# Antibody variants against an ABM domain-containing protein

The target is an ABM domain-containing protein: MVVLQIEHKVQNFDSWKKAFENDPIDRKKSGVRSYRIYRPGDDPNYVIIDLEFENLETAQNALSALRNLWTKVEGTVMFNPQIRILDLVETKVY

Starting Fv (chains H: and L:, each numbered sequentially; target residues take no prefix): VH: QVQLQESGPGLVKPSQTLSLTCSFSGFSVSTIGFGLGWIRQPSGKGLEWLAHISSYDTTKYNPSLKSRLTISKDTSKNQVSLKITSVTAADTAVYFCAREDSLQMGFDSWGQGTLVTVSS VL: DIQMTQSTSSLSASVGDRVTITCRASQSIDYFLNWYQQKPGKAVKLLIYWLKKLESGVPSRFSGSGSGTDYTLTISSLQQEDFATYFCQQTYDYPYTFGQGTKLEIK

This is the structural model for those sequences.
């Protein structure tokens, strides 16, 4: 299982969240199994998004769609996106 | 190349149903990120958004006309249709179909429009 | 519904002028604004999306700006081919709504 972690600045979280909810890449058809959105407690104008995928190939394809999206939206609802592709090594529920 | 063309009846009598078809090429309305909308323009007036169908099959309608509107797609024919029931003279307009790019949230390709006149 | 108002219905200017076309929203719509150009006998053309992003093939003399409820399209040096009607559109909420249009007439 692979996680695509995205982080970037926003000027207005509610506007960014509205754009995210429009789902311009169709996250389900793009292979996103689940997602989490975080806001750092010390920086309300910043977001961290984890997108969960079954495998690397699916994550890389979705990243290509996201990079195209970013050419359209950067400088508006979001700024300077950074990404990592993470392998999930362990999950523990207590 | 993306091309859209509207076809419609030209003349419709009051109280009848107006049927419009958008035929398109150069994209599929099943392609992720592309939808199709209908916009109309009465003579000498502004643009009014009517309806949209997305690649996810989500439909949206202008609430002021919602009870009268039906948008549907036929992917095998590369066509999207709009029906407007119970037309009146107020429905006389040029009707456009346009491709929506969800990444832009904008109508990036338009047909040339088709005039529909509602007259006795 | 969010109302978009273009209070100027027509505007005359000369080639080479800097022209601004204004649009007011009934509430803040942030970056959810597009501009379109309509010429007689031609398909409507998207100029600007996401408030300030230029559509591919649109000349760089076009720019968009705004904040709060007030939005502008600017043509930095008017060309003869810029004679057209310009519409703003909000995409913040359904129904999407357009301004009434501003016709730009070249002297």
């Amino acid at each position: 299982m692979v996680v695509l972690q995205i982080e970037h600045k926003v000027q207005n979280f509610d506007s960014w969240k509205k754009a995210f909810e429009n789902d311009p890449i169709d996250r389900k058809k793009s292979g996103v199994r689940s997602y989490r959105i975080y806001r750092p407690g010390d920086d309300p104008n910043y977001v961290i998004i984890d997108l969960e995928f079954e495998n690397l190939e699916t994550a890389q394809n979705a990243l290509s769609a996201l990079r195209n999206l970013w050419t359209k939206v950067e400088g508006t609802v979001m700024f300077n996106p950074q990404i990592r592709i993470l392998d999930l090594v362990e999950t523990k529920v207590y | 190349q993306v091309q859209l063309q509207e076809s419609g009846p030209g003349l419709v009598k009051p109280s009848q149903t107006l049927s419009l078809t958008c035929s398109f090429s150069g994209f599929s309305v099943s392609t992720i990120g592309f939808g199709l909308g209908w916009i109309r323009q009465p003579s000498g007036k502004g643009l009014e958004w009517l309806a949209h169908i997305s690649s996810y099959d989500t439909t949206k309608y202008n609430p002021s006309l919602k009870s009268r509107l039906t948008i549907s797609k036929d992917t095998s024919k590369n066509q999207v249709s709009l029906k407007i029931t119970s037309v009146t003279a107020a429905d006389t307009a040029v009707y456009f179909c346009a491709r929506e790019d969800s990444l832009q949230m904008g109508f990036d390709s338009w047909g040339q429009g088709t005039l529909v006149t509602v007259s006795s | 519904d969010i109302q978009m108002t273009q209070s100027t219905s027509s505007l005359s200017a000369s080639v080479g002028d800097r022209v601004t076309i204004t649009c007011r929203a009934s509430q803040s719509i942030d970056y959810f604004l597009n501009w379109y150009q309509q010429k007689p006998g031609k398909a409507v053309k998207l100029l600007i999306y996401w408030l300030k992003k230029l559509e591919s093939g649109v000349p760089s003399r076009f720019s968009g700006s705004g904040s709060g409820t007030d939005y502008t399209l600017t043509i930095s040096s008017l060309q003869q081919e810029d004679f057209a009607t310009y519409f703003c559109q909000q995409t913040y909420d359904y129904p999407y709504t357009f301004g009434q249009g501003t016709k730009l007439e070249i002297k």

None of these antibodies has been made or assayed, so every structure and binding effect is a prediction.

## CDR-H3 and CDR-L3

How does H:S102D affect recognition of the target?

Prediction: Recognition suffers badly, and the starting Fv remains the parent sequence. In CDR-H3, H:S102 rests against the target's loop residue P24 and hydrogen-bonds to its backbone. Aspartate leaves no reliable binding arrangement, perhaps because its charge is unwelcome near the acidic D23 and D26.

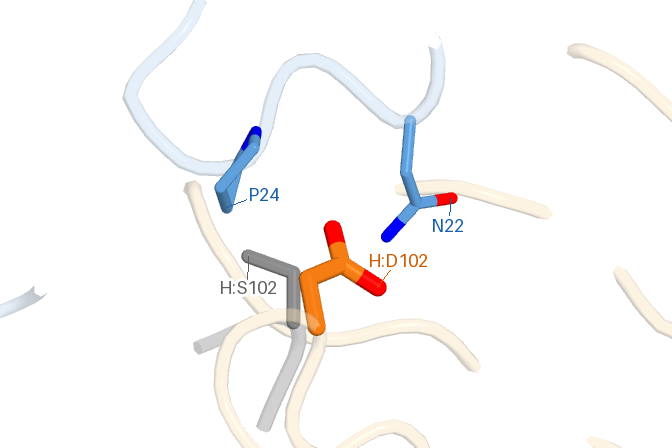
H:S102D beside N22 and P24, with the old side chain gray, the new one orange and target residues blue. These views use one predicted model apiece and draw its polar contacts as dashes; the text follows the consensus of the predictions, so the two can differ.

Is L:Y92D a gain, a loss or neutral for binding?

Prediction: A large loss. L:Y92 in CDR-L3 lies against the helical residue K18 and hydrogen-bonds to it through its own backbone. Aspartate could in principle pair with that lysine, but this design cannot be placed on the target with confidence.

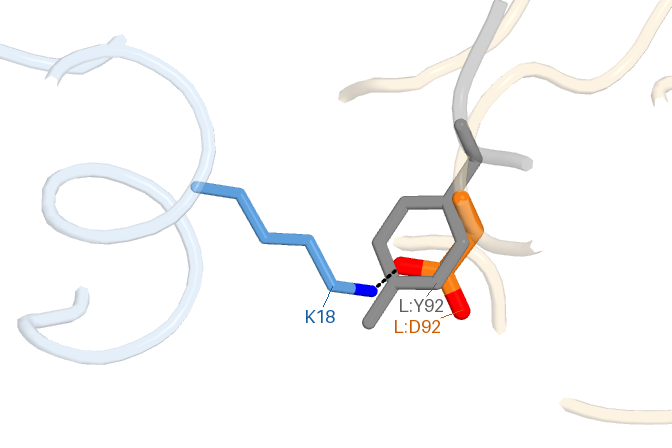
L:Y92D beside target K18.

What does L:Y92A do to affinity?

Prediction: It lowers it. Alanine only grazes K18, and the neighbouring salt bridge from L:D93 to K18 disappears. In this parent sequence, the ring may help hold the lysine in position.

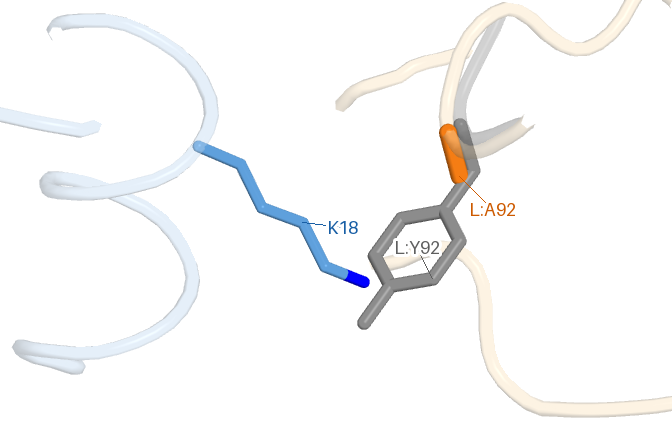
L:Y92A with target K18.

## CDR-L1 and CDR-H2

Would you estimate that L:Y31H strengthens, weakens or preserves binding?

Prediction: It roughly preserves it, and the parent sequence stands. L:Y31 in CDR-L1 hydrogen-bonds to Q11 and leans on the loop residues T76 and V77. Histidine keeps only the T76 contact, suggesting that the others contribute little here.

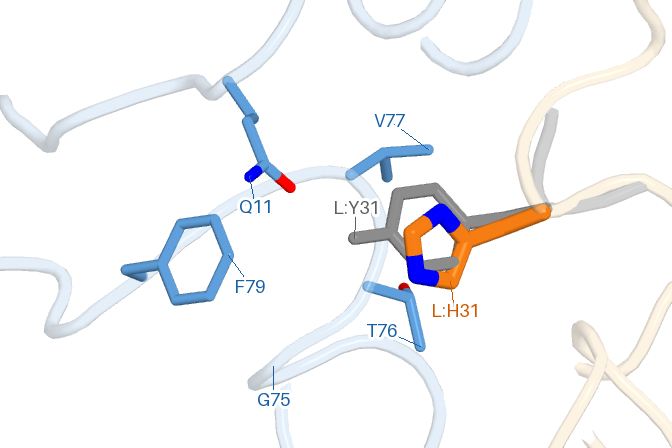
L:Y31H among target Q11, G75, T76, V77 and F79.

Can you explain the effect of H:Y56F on recognition?

Prediction: Recognition looks essentially the same, so tyrosine stays. H:Y56 in CDR-H2 sits against D26, while phenylalanine touches both D26 and K29. The hydroxyl appears dispensable in this setting.

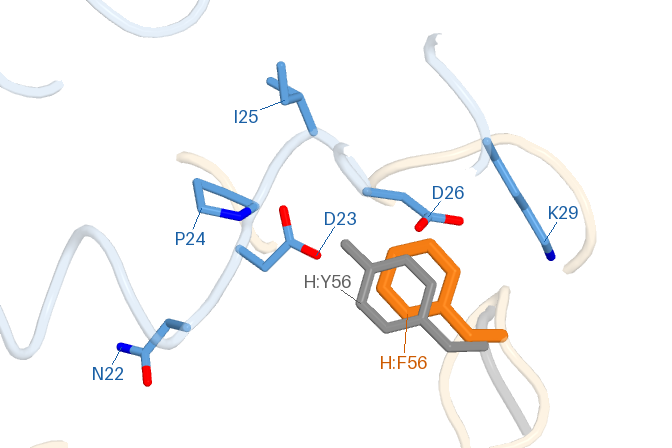
H:Y56F beside target N22 to D26 and K29.

## Facing the target helix from S15 to N22

Does L:Y92E count as a gain, a loss or neutral?

Prediction: A large loss. The tyrosine's contacts with K18 give way to an uncertain complex. Glutamate reaches farther than aspartate, yet it too seems unable to replace the ring's packing in this parent sequence.

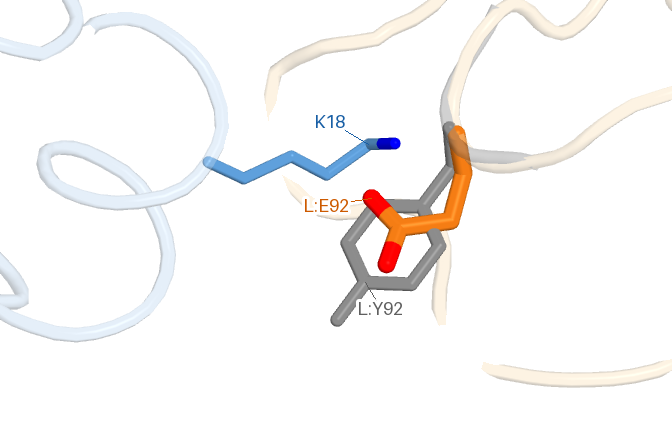
L:Y92E next to target K18.

What happens to affinity with H:M105H?

Prediction: It falls sharply. H:M105 in CDR-H3 nestles against N22, whereas the histidine design finds no dependable fit. A rigid, polar ring may sit poorly where flexible methionine can adapt to the helix.

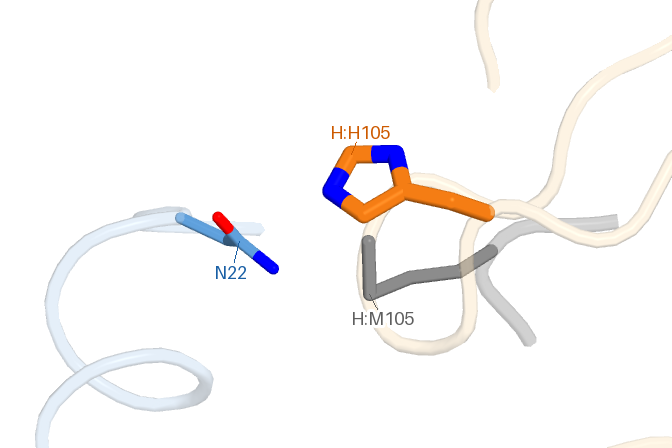
H:M105H beside target N22.

By your best estimate, does L:F32R strengthen, weaken or preserve binding?

Prediction: It weakens it greatly. L:F32 in CDR-L1 covers S15, K18 and A19 on the helix face. With arginine, no trustworthy complex emerges, plausibly because the flat hydrophobic cover is gone and a positive charge approaches K18.

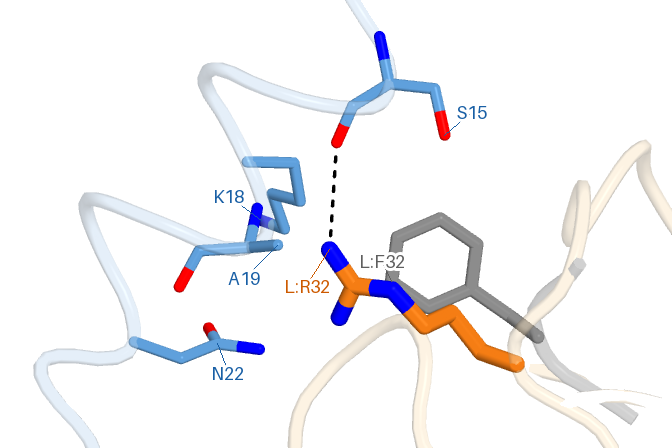
L:F32R facing target S15, K18, A19 and N22.

How does recognition respond to L:F32D?

Prediction: It suffers severely. Aspartate yields no convincing arrangement on the patch that phenylalanine covers. Since both charges fare badly, losing the ring is a likelier explanation than repulsion alone.

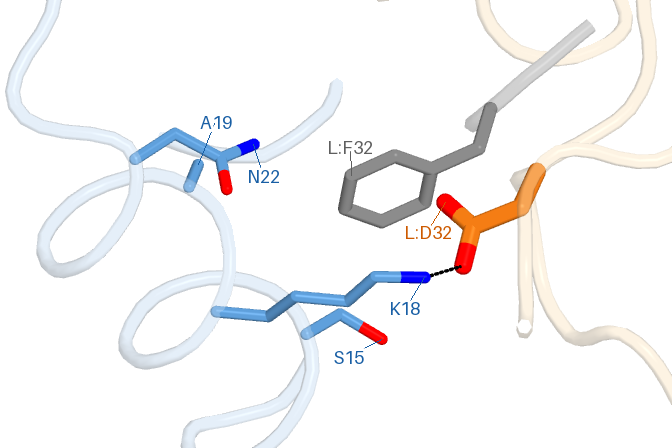
L:F32D facing target S15, K18, A19 and N22.

Would you label L:D30Q a gain, a loss or neutral?

Prediction: A large loss. L:D30 in CDR-L1 touches S15 and hydrogen-bonds to it, while the glutamine design has no well-defined placement. Glutamine can also hydrogen-bond, so aspartate's shorter reach or its charge may be what matters.

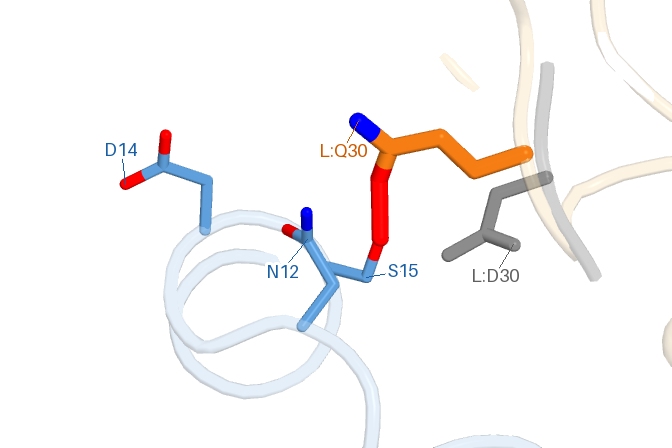
L:D30Q near target N12, D14 and S15.

## The heavy chain around target N22 and P24

What does H:S102K do to affinity?

Prediction: It raises it, and this design becomes the parent sequence. Lysine still rests on P24 but gives up serine's hydrogen bond to that residue's backbone, so the contacts alone do not explain the gain. Attraction to the nearby D23 and D26 would fit both this result and the poor showing of aspartate here.

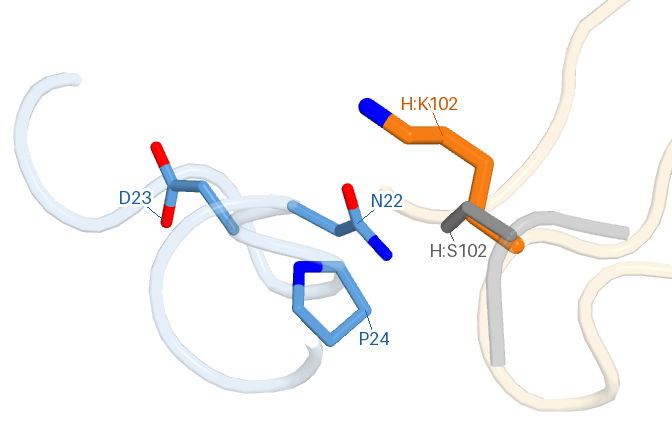
H:S102K beside target N22, D23 and P24.

Do you expect adding H:L103A to strengthen, weaken or preserve binding?

Prediction: It strengthens it, and the change is carried forward. This CDR-H3 leucine touches P24, N68 and L69, whereas alanine meets L69 and K72. H:D101 gains a salt bridge to K72, and H:K102 gains hydrogen bonds with N22 involving each residue's backbone, although L:F32 loses contact with A19. The smaller side chain may let the loop settle closer to its polar partners.

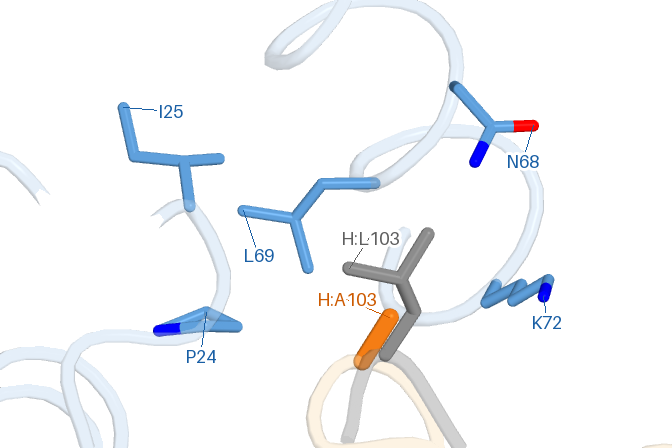
H:L103A among target P24, I25, N68, L69 and K72.

What effect does adding H:G35R have on recognition?

Prediction: Recognition improves, and the change joins the parent sequence. H:G35 in CDR-H1 has no lasting contact with the target, but arginine reaches N22 and hydrogen-bonds to its side chain and backbone. H:K102 stops packing against N22, while H:Y56 gains contact with K28 and hydrogen bonds to the backbones of D26 and K28. A long hydrogen-bond donor probably spans a gap that glycine leaves open.

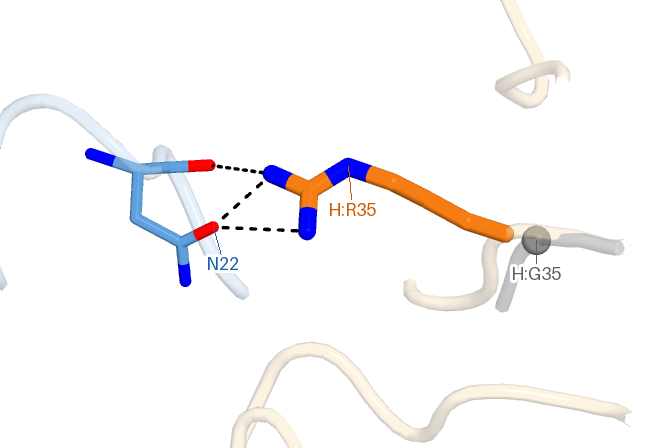
H:G35R beside target N22.

## The loops opposite target K18 and K29

On this parent sequence, is L:Y92D a gain, a loss or neutral?

Prediction: Neutral, and tyrosine is retained. Aspartate keeps the backbone hydrogen bond to K18 and trades the ring's packing for a salt bridge. Elsewhere, L:Y31 gains a hydrogen bond to Q11 but loses its S15 contact and its bond to the W16 backbone. L:K53 gains contact with T76, and H:A103 parts from K72. The same change is very costly in the starting Fv, so the heavy-chain changes together may make the interface less dependent on this ring.

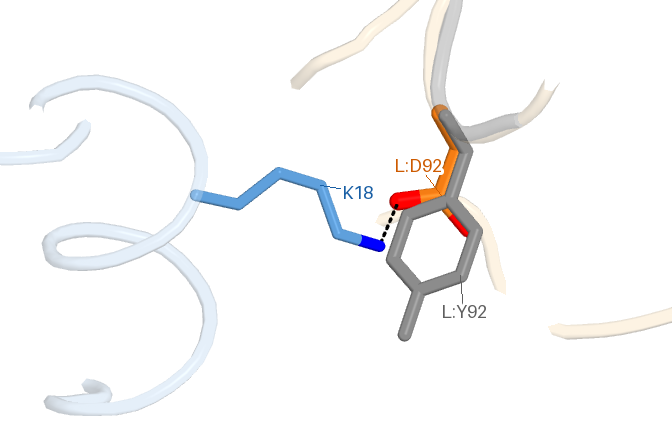
L:Y92D with target K18.

How does H:Y56W affect affinity?

Prediction: Affinity holds about steady, and the parent sequence is kept. Here the tyrosine lies against D26, K28 and K29 and hydrogen-bonds to their backbones. Tryptophan retains only the packing against K28 and K29. Its broader ring may compensate, or those bonds may add little, in keeping with the earlier phenylalanine result.

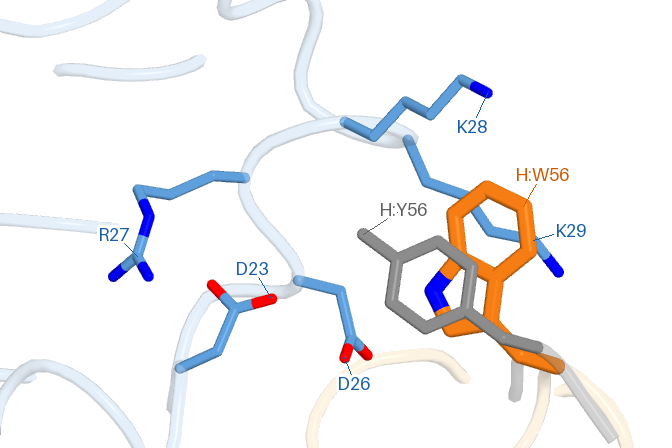
H:Y56W near target D23, D26, R27, K28 and K29.

## The whole interface

The best design in the series carries H:G35R, H:S102K and H:L103A. Its interface is modelled with confidence, and it is predicted to bind far better than the starting Fv.

Its sequence: VH: QVQLQESGPGLVKPSQTLSLTCSFSGFSVSTIGFRLGWIRQPSGKGLEWLAHISSYDTTKYNPSLKSRLTISKDTSKNQVSLKITSVTAADTAVYFCAREDKAQMGFDSWGQGTLVTVSS VL: DIQMTQSTSSLSASVGDRVTITCRASQSIDYFLNWYQQKPGKAVKLLIYWLKKLESGVPSRFSGSGSGTDYTLTISSLQQEDFATYFCQQTYDYPYTFGQGTKLEIK

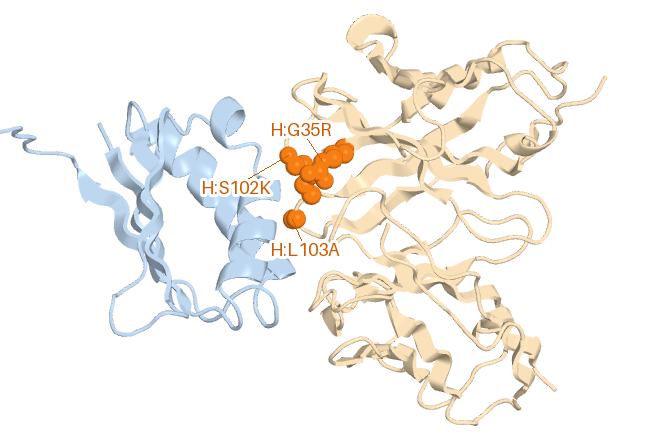
The final complex, with the target pale blue, the binder pale orange and the side chains of H:G35R, H:S102K and H:L103A as orange spheres.

What does this target want from a binder?

Around N22 to D26, the predictions favour long, positively charged hydrogen-bond donors. In the final model, H:R35 bonds to N22, while H:K102 bonds to N22 and D23 and forms a salt bridge with D26. They also favour a small side chain at H:103, which may help H:D101 reach K72, and flexible methionine at H:105.

Along the helix from S15 to A19, the preferred residues are a short acid at L:30, phenylalanine at L:32 and tyrosine at L:92, with L:D93 pairing with K18. L:Y49, L:W50 and L:K53 meet the stretch from T71 to V77, though no design varies them. L:31 and H:56 accept the other rings tried, without predicted benefit.

The predictions argue against aspartate at H:102, histidine at H:105, glutamine at L:30 and either charge at L:32. They also discourage removing the L:92 ring from the starting Fv, although aspartate is tolerated there once the three heavy-chain changes are in place.